Changes to a minibinder against MutT

The binder covers a surface of MutT from Pseudomonadota that is made largely of loops, with a few strands and helices among them. It includes a cluster of glutamates beside a glycine-rich loop, exposed nonpolar side chains, and a helix bearing arginines.

Target sequence: MWDGRDFHGAKIALTFGERLVAYKRDDIPTIPSPGLWDLPGGGREGDETPIACAVREVEEEFGLIIDPASVQWCRPYAGVITDMPHSYFLAAPLDPARLSDVRFGSEGERWQPMQITDFLNHTHAVPTLQRRLRDWAEVHAANILKRS

Starting binder, 75 residues: LEKQLKFLGGLMAFILEKIVKVAPNLKTKKDERKLEKYIRFFEIVYKLFQHIAKSGKAINFDDVDFGSFDLGKNQ

Modelled complex:
């Protein structure tokens, strides 16, 4: 899964049917991507693996415990300039019954289930995540992409 | 160009505020890991700033993975 390369953060698409968990970033001008739709995840802490990082972030910000073995997609993405650490994009299925267990933290304005195609085509979603989610969808959700 | 350098400069200042807030109050291993995370974010932003300043060329911020920067805005 992870080859030990350095990385600064991980994001995860928690999917159920044609939807995923999304949250809206705080609309604060001093942060990047203010007010854009985002996916669970965040910065690496300690010597975490990408999966451990994403699992920790999901628990911290959504109160959900994700089984690390349920992660089906884990892809590295290089930084825009040389000598930058990578970032990871993950995907795992989520039982929709677990949505009632969400305890949303203070990092972000609000969360909601969102159609995957709505996220992919949203004019106010984080662009790197849209591209990385499309990579996953072309393999695991191609039927959804054809209908959109 | 100048807008991108201004934004990155402001972001570095914001990250430094997080560092200054955490550093004198480290009580747990979690606090230490959070400080290390913020320092890493600062280094990444500084590297971007240097690249733009040295090359004189803007980059497309839509290509930068800023989304992983969880700066704890509501703490």
């Amino acid at each position: 899964m992870w080859d030990g390369r350095d990385f600064h953060g991980a994001k995860i698409a928690l999917t159920f049917g044609e939807r995923l968990v999304a949250y809206k970033r705080d609309d604060i001008p001093t942060i990047p991507s203010p007010g854009l739709w985002d996916l669970p995840g965040g910065g690496r802490e300690g010597d975490e693996t990408p999966i451990a990082c994403a699992v920790r972030e999901v628990e911290e910000e959504f109160g959900l415990i994700i089984d690390p073995a349920s992660v089906q997609w884990c892809r590295p993405y290089a930084g825009v300039i040389t000598d930058m650490p990578h970032s990871y994009f993950l995907a795992a299925p989520l039982d929709p019954a677990r949505l009632s267990d969400v305890r949303f933290g203070s990092e972000g304005e609000r969360w909601q289930p969102m159609q995957i195609t709505d996220f992919l085509n949203h004019t106010h979603a984080v662009p790197t995540l849209q591209r990385r989610l499309r990579d996953w969808a072309e393999v695991h959700a191609a039927n959804i992409l054809k209908r959109s | 160009l100048e807008k991108q350098l201004k934004f990155l400069g402001g972001l570095m200042a914001f990250i430094l505020e997080k560092i200054v807030k955490v550093a004198p109050n480290l009580k747990t291993k979690k606090d230490e890991r959070k400080l290390e995370k913020y320092i890493r974010f600062f280094e990444i932003v500084y590297k971007l700033f240097q690249h733009i300043a040295k090359s004189g060329k803007a980059i497309n911020f839509d290509d930068v993975d800023f989304g992983s920067f969880d700066l704890g805005k509501n703490q």

The binder meets this surface with two helices and a long tail. All structures and outcomes here are computed from predictions of the interface, not measured. Each design is made from, and compared with, the best so far, called the baseline.

The first design combines L11→G, R40→T and K47→M, and comes out behind in the prediction. G11 loses contact with target P32, T40 gives up a salt bridge to target D6 and a hydrogen bond to target F7, and M47 trades a bond to the target D83 backbone for contact with M84. The cost cannot be assigned to one change.

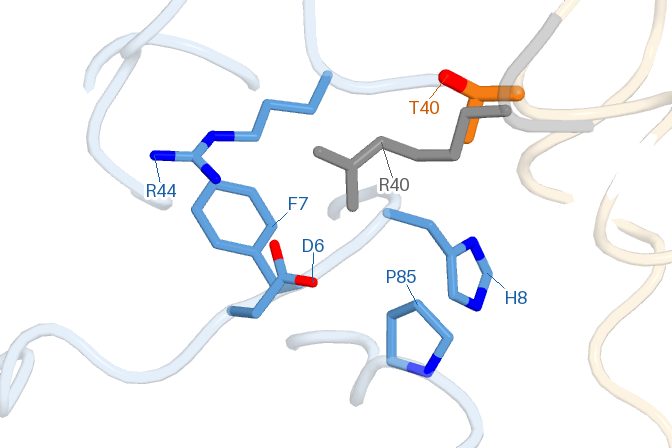
R40→T near target D6, F7 and H8, with the old side chain gray, the new one orange and target residues blue. Here and below, any dashes link polar atoms that lie close in one sampled model; the discussion ignores those that don't recur across predictions.

With K30→Y, R33→K and F69→E, the design is far less likely to bind, by the model. Previously K30 paired with target E45 and E60, R33 lay against target E45 and G46, and F69 met target H8. The new binder cannot be placed reliably, so lost charge pairing and aromatic contact are only possible explanations.

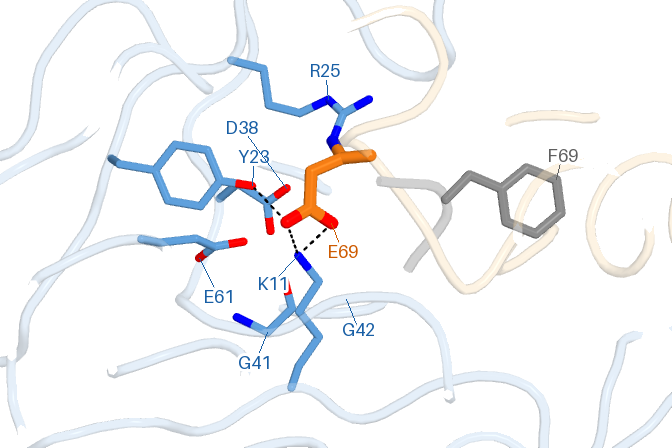
F69→E, with target K11, R25, D38 and E61.

F7→Y with K47→I leaves the prediction about level. Y7 only grazes target P32, while I47 exchanges the bond to target D83 for nonpolar contact with I81. Binder L48 loses its own contact there, perhaps offsetting the gain.

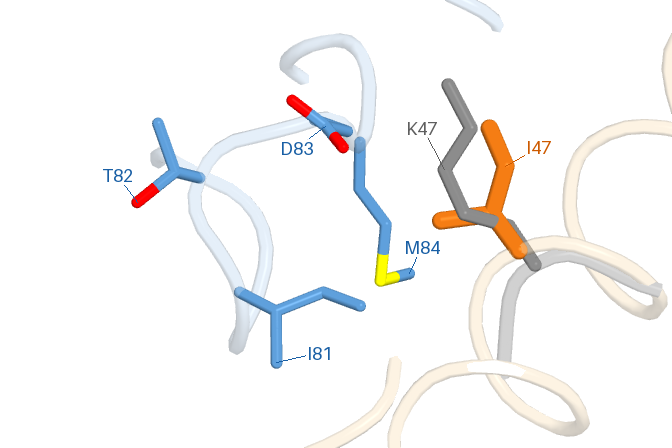
K47→I beside target I81, D83 and M84.

R40→Y, I44→T and D70→L together fall behind in the prediction. Y40 hydrogen-bonds to target D6 in place of the salt bridge. The smaller, polar T44 keeps target P85 but loses H8 and M84. L70 cannot make aspartate's hydrogen bond to the target G43 backbone and rests against I31 instead.

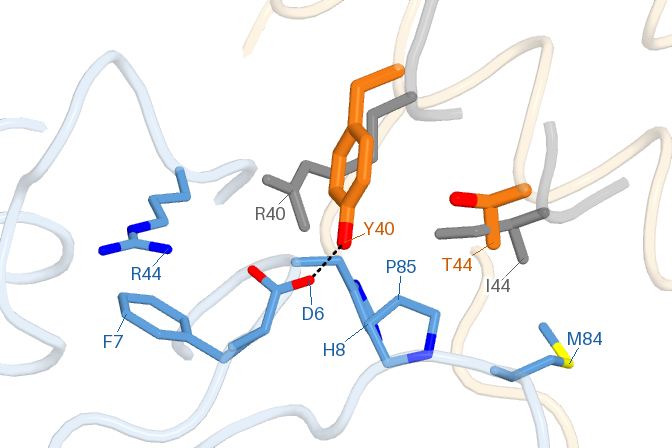
R40→Y and I44→T, with target D6, H8, M84 and P85.

F14→L and F41→D make little difference to the prediction. L14 only brushes target T30 and I31, and D41 loses contact with target G43. Neither aromatic ring appears essential.

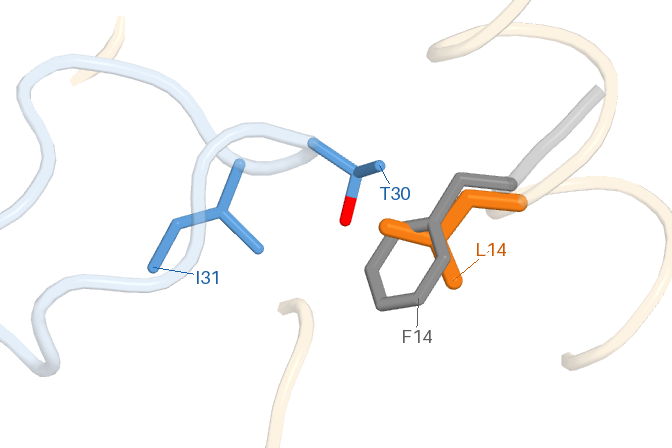
F14→L beside target T30 and I31.

A design with F7→Y and R40→K is about as likely to bind as the baseline, by the model. Y7 again sits loosely by target I31 and P32. K40 preserves the salt bridge to target D6 and the contact with H8, as suits a conservative replacement.

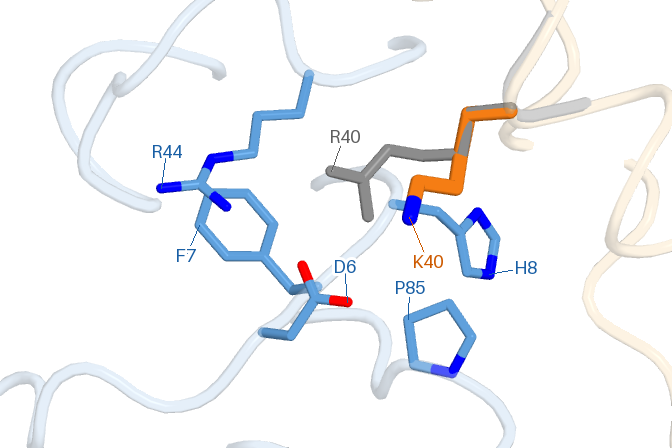
R40→K near target D6, F7 and H8.

F14→H with G67→S comes out ahead in the prediction, and both enter the baseline. In the first helix, H14 stays against target T30 and I31 and adds a hydrogen bond to T30. In the tail, S67 keeps its backbone bond to target K11, adds one to R25, and reaches V126 and L129. Either change could be responsible.

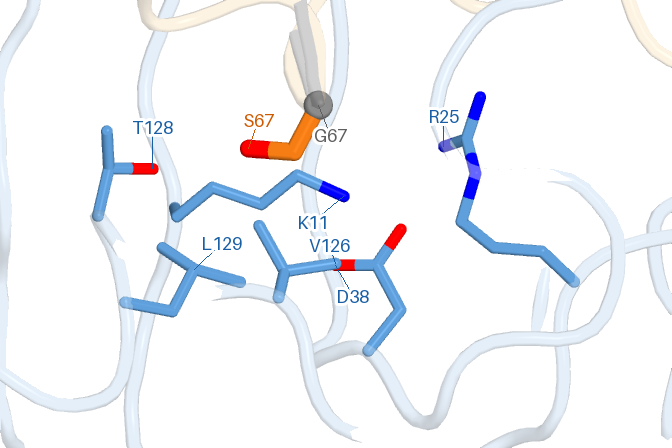
G67→S among target K11, R25, V126 and L129.

H14→Y and K30→R come out about even with this baseline. R30 retains the salt bridges to target E45 and E60, suggesting that either positive side chain serves. Y14 still touches target T30 and I31 but lacks the hydrogen bond, which may therefore matter little.

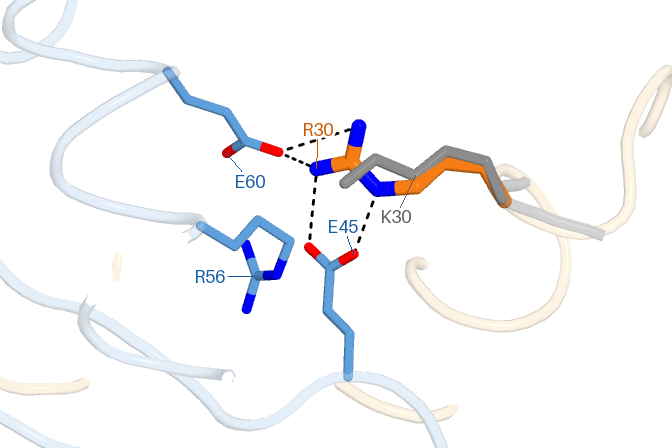
K30→R near target E45, R56 and E60.

K30→Y with E36→T is less likely to bind, by the model. Neutral Y30 loses the salt bridges to target E45 and E60, the likeliest cause. T36 gains a hydrogen bond to the target G46 backbone and binder R33 pairs with target E45, apparently without making up the loss.

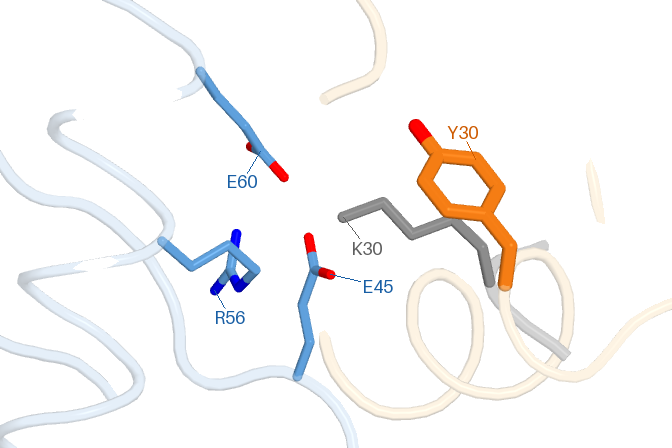
K30→Y near target E45, R56 and E60.

P24→K alone moves ahead in the prediction and is carried forward. Neither residue touches the target consistently, and the tail even loses the bond from S67 to target R25, so contacts do not explain the gain. Removing a proline may suit the binder's first helix.

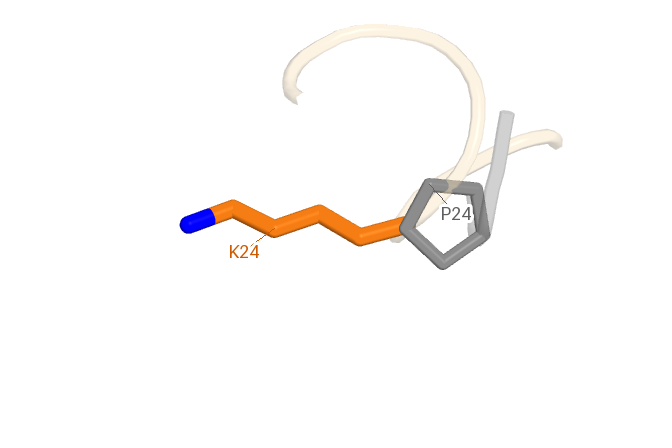
P24→K, with no target residue close enough to draw.

R40→Y on its own leaves the prediction essentially unchanged. Tyrosine hydrogen-bonds to target D6 and lies against H8 and P85, seemingly a fair exchange for arginine's salt bridge. This suggests that the earlier setback involving Y40 owed more to I44→T or D70→L, although the baseline has since changed.

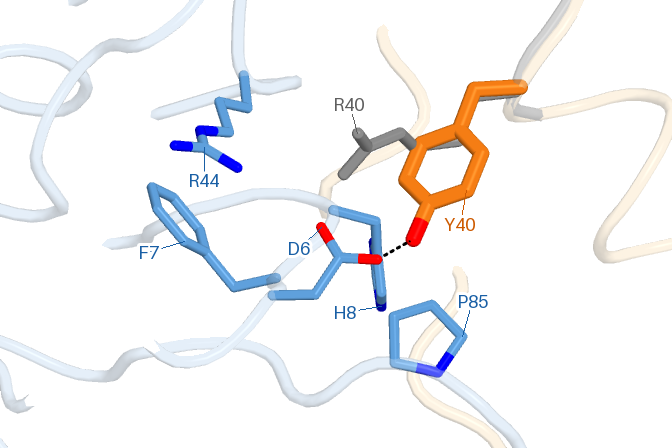
R40→Y with target D6, H8 and P85.

F69→W puts the design behind in the prediction. Tryptophan keeps the contact with target H8 and adds a hydrogen bond to it. However, binder S67 shifts from target L129 to V126, and binder D70 loses contact with target G42. The larger ring may disturb the neighbouring tail.

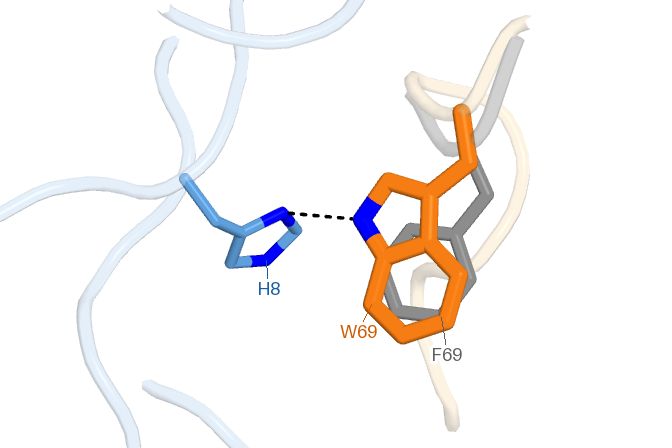
F69→W beside target H8.

With E32→L, the prediction stays about level. This position in the second helix has no lasting contact with the target before or after. New contacts elsewhere, from binder S67 to target R25 and binder Q75 to target E107, bring no clear benefit.

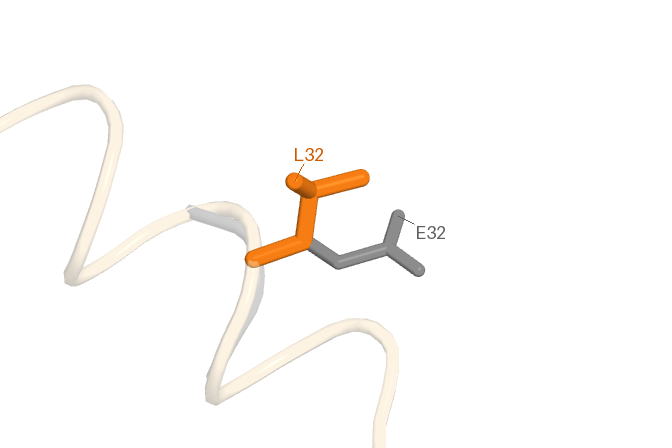
E32→L, with no target residue near enough to show.

H14→Y, E32→A and Q50→E together are about as likely to bind as the baseline, by the model. Positions 32 and 50 remain off the interface. Y14 again lies against target T30 and I31 without the hydrogen bond, further evidence that the bond is dispensable.

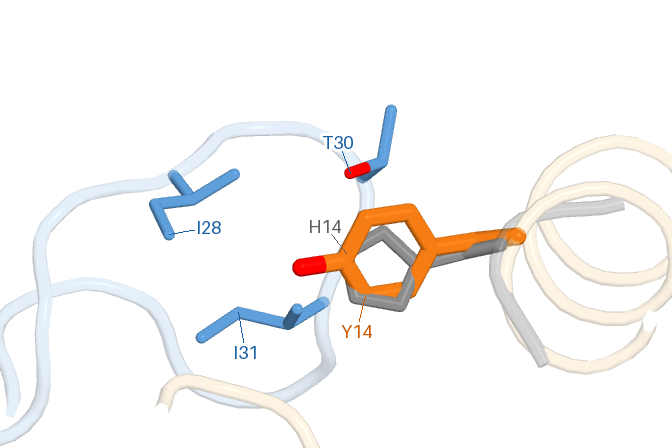
H14→Y near target I28, T30 and I31.

K30→Y with D70→N comes out far behind in the prediction. Y30 loses the pairing with target E45 and E60, and N70 leaves target G42 and G43. The first helix also loses contact with target P32. Although asparagine removes a negative charge near target glutamates, releasing both sites together may loosen the whole interface.

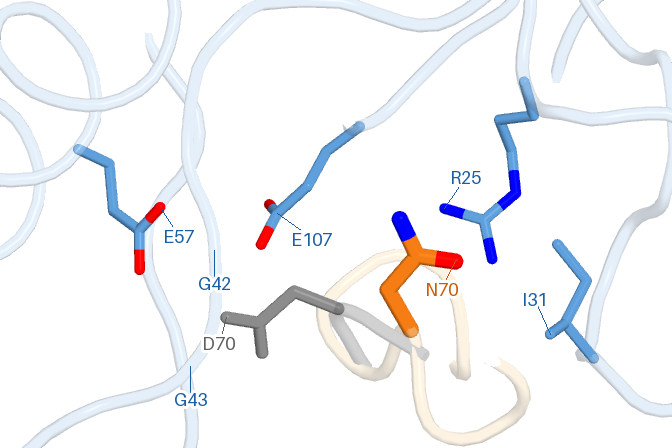
D70→N with target R25, G42, G43 and E57.

H14→T, S67→Y and L71→H make binding less likely, by the model. Y67 spreads across target H8 through K11, S87 and L129, and hydrogen-bonds to G43 and R132, while H71 meets target D26 and I31. But T14 loses target T30 and I31, and binder F41, I44 and D65 each shed contact. The bulky tyrosine may gain its place at their expense, though its effect is not isolated.

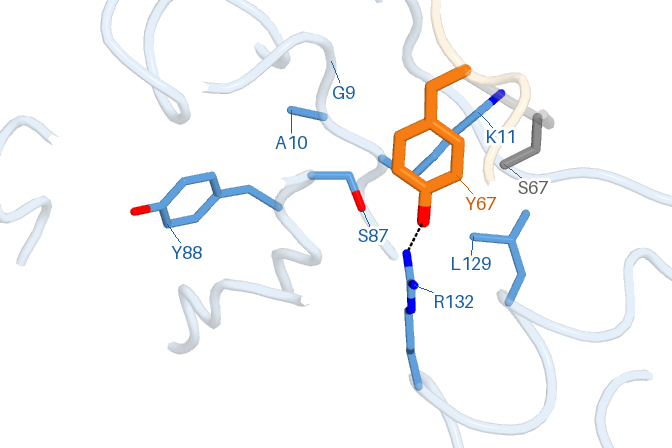
S67→Y among target K11, S87, L129 and R132.

The combination of R40→F, D65→L and F69→L lands behind in the prediction. L65 touches target T128 and L129 but cannot keep aspartate's salt bridge to R132 or hydrogen bond to S87. F40 has no polar group for target D6, and L69 scarcely reaches target H8. Lost polar pairing plausibly contributes.

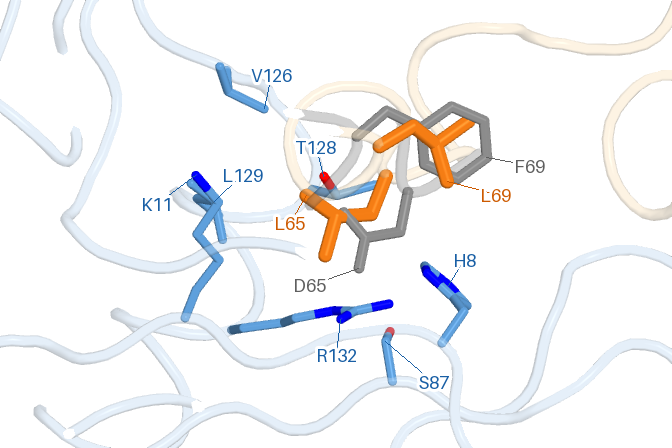
D65→L and F69→L with target H8, S87, L129 and R132.

V22→T with D62→N produces no clear change in the prediction. Position 22 stays off the interface. N62 still rests against target P127 and bonds to R131 through its own backbone, an interaction that needs no side-chain charge.

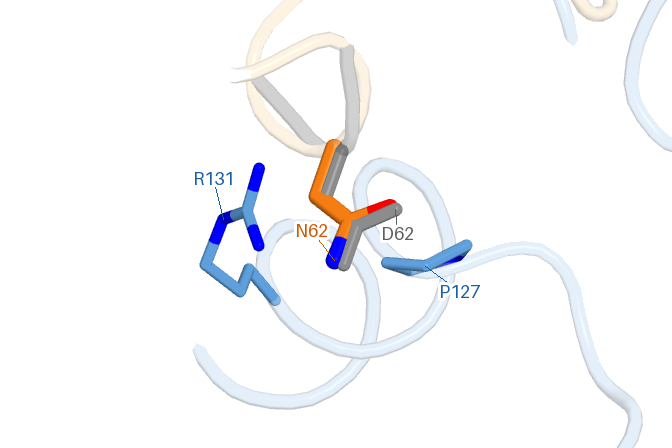
D62→N beside target P127 and R131.

L1→M, E43→K and D62→N come out ahead in the prediction, and all are kept. Neither M1 nor K43 makes lasting target contact, and N62 keeps target P127 and R131. Binder R40 moves its hydrogen bond from the backbone of target F7 to that of R44. Since D62→N showed no benefit alongside V22→T, an indirect effect of the other changes seems more likely, but the contacts do not settle it.

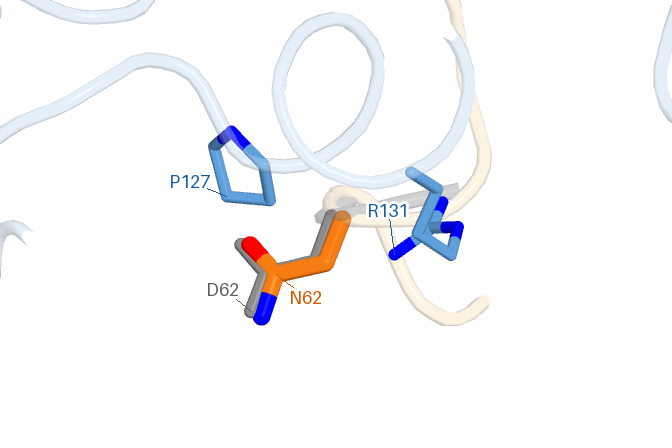
D62→N with target P127 and R131.

This design is the best overall and comes out far ahead of the start in the prediction. It carries L1→M, F14→H, P24→K, E43→K, D62→N and G67→S.

Final binder: MEKQLKFLGGLMAHILEKIVKVAKNLKTKKDERKLEKYIRFFKIVYKLFQHIAKSGKAINFNDVDFSSFDLGKNQ

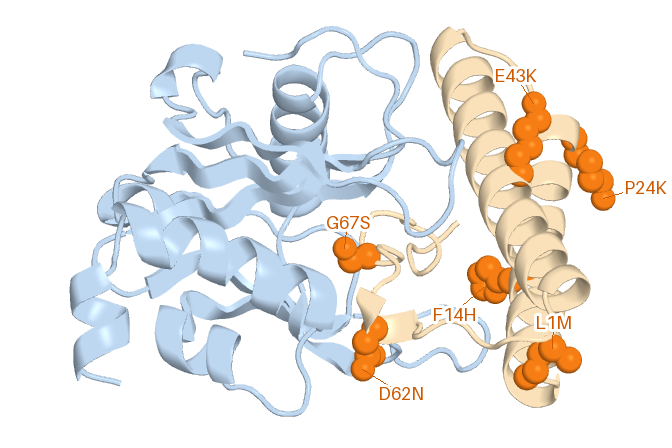
The whole final complex, with the target pale blue, the binder pale orange and side chains that differ from the start as orange spheres.

The predictions favor positive charge facing the target's glutamates. Lysine or arginine at binder position 30 pairs with target E45 and E60, and every design with tyrosine there falls behind, always alongside other changes. Binder K37 also pairs with target E45, while I44, L48 and H51 cover the nonpolar target patch of I81, M84 and P85; of these binder positions, only 44 is varied. Position 40 accepts arginine, lysine or tyrosine, all long and able to hydrogen-bond. Position 14 accepts histidine or tyrosine against target T30 and I31.

In the tail, the predictions favor aspartate at 65 for target S87 and R132, a small serine at 67 near target K11 and L129, phenylalanine at 69 against target H8, and aspartate at 70 on the target G43 backbone. Only the preference for phenylalanine over tryptophan is tested alone. Designs that enlarge 67 or 69, or replace these aspartates, fare worse even when new contacts appear. Away from the interface, lysine is favored over proline at 24, so predicted binding also depends on residues that make no steady contact with MutT.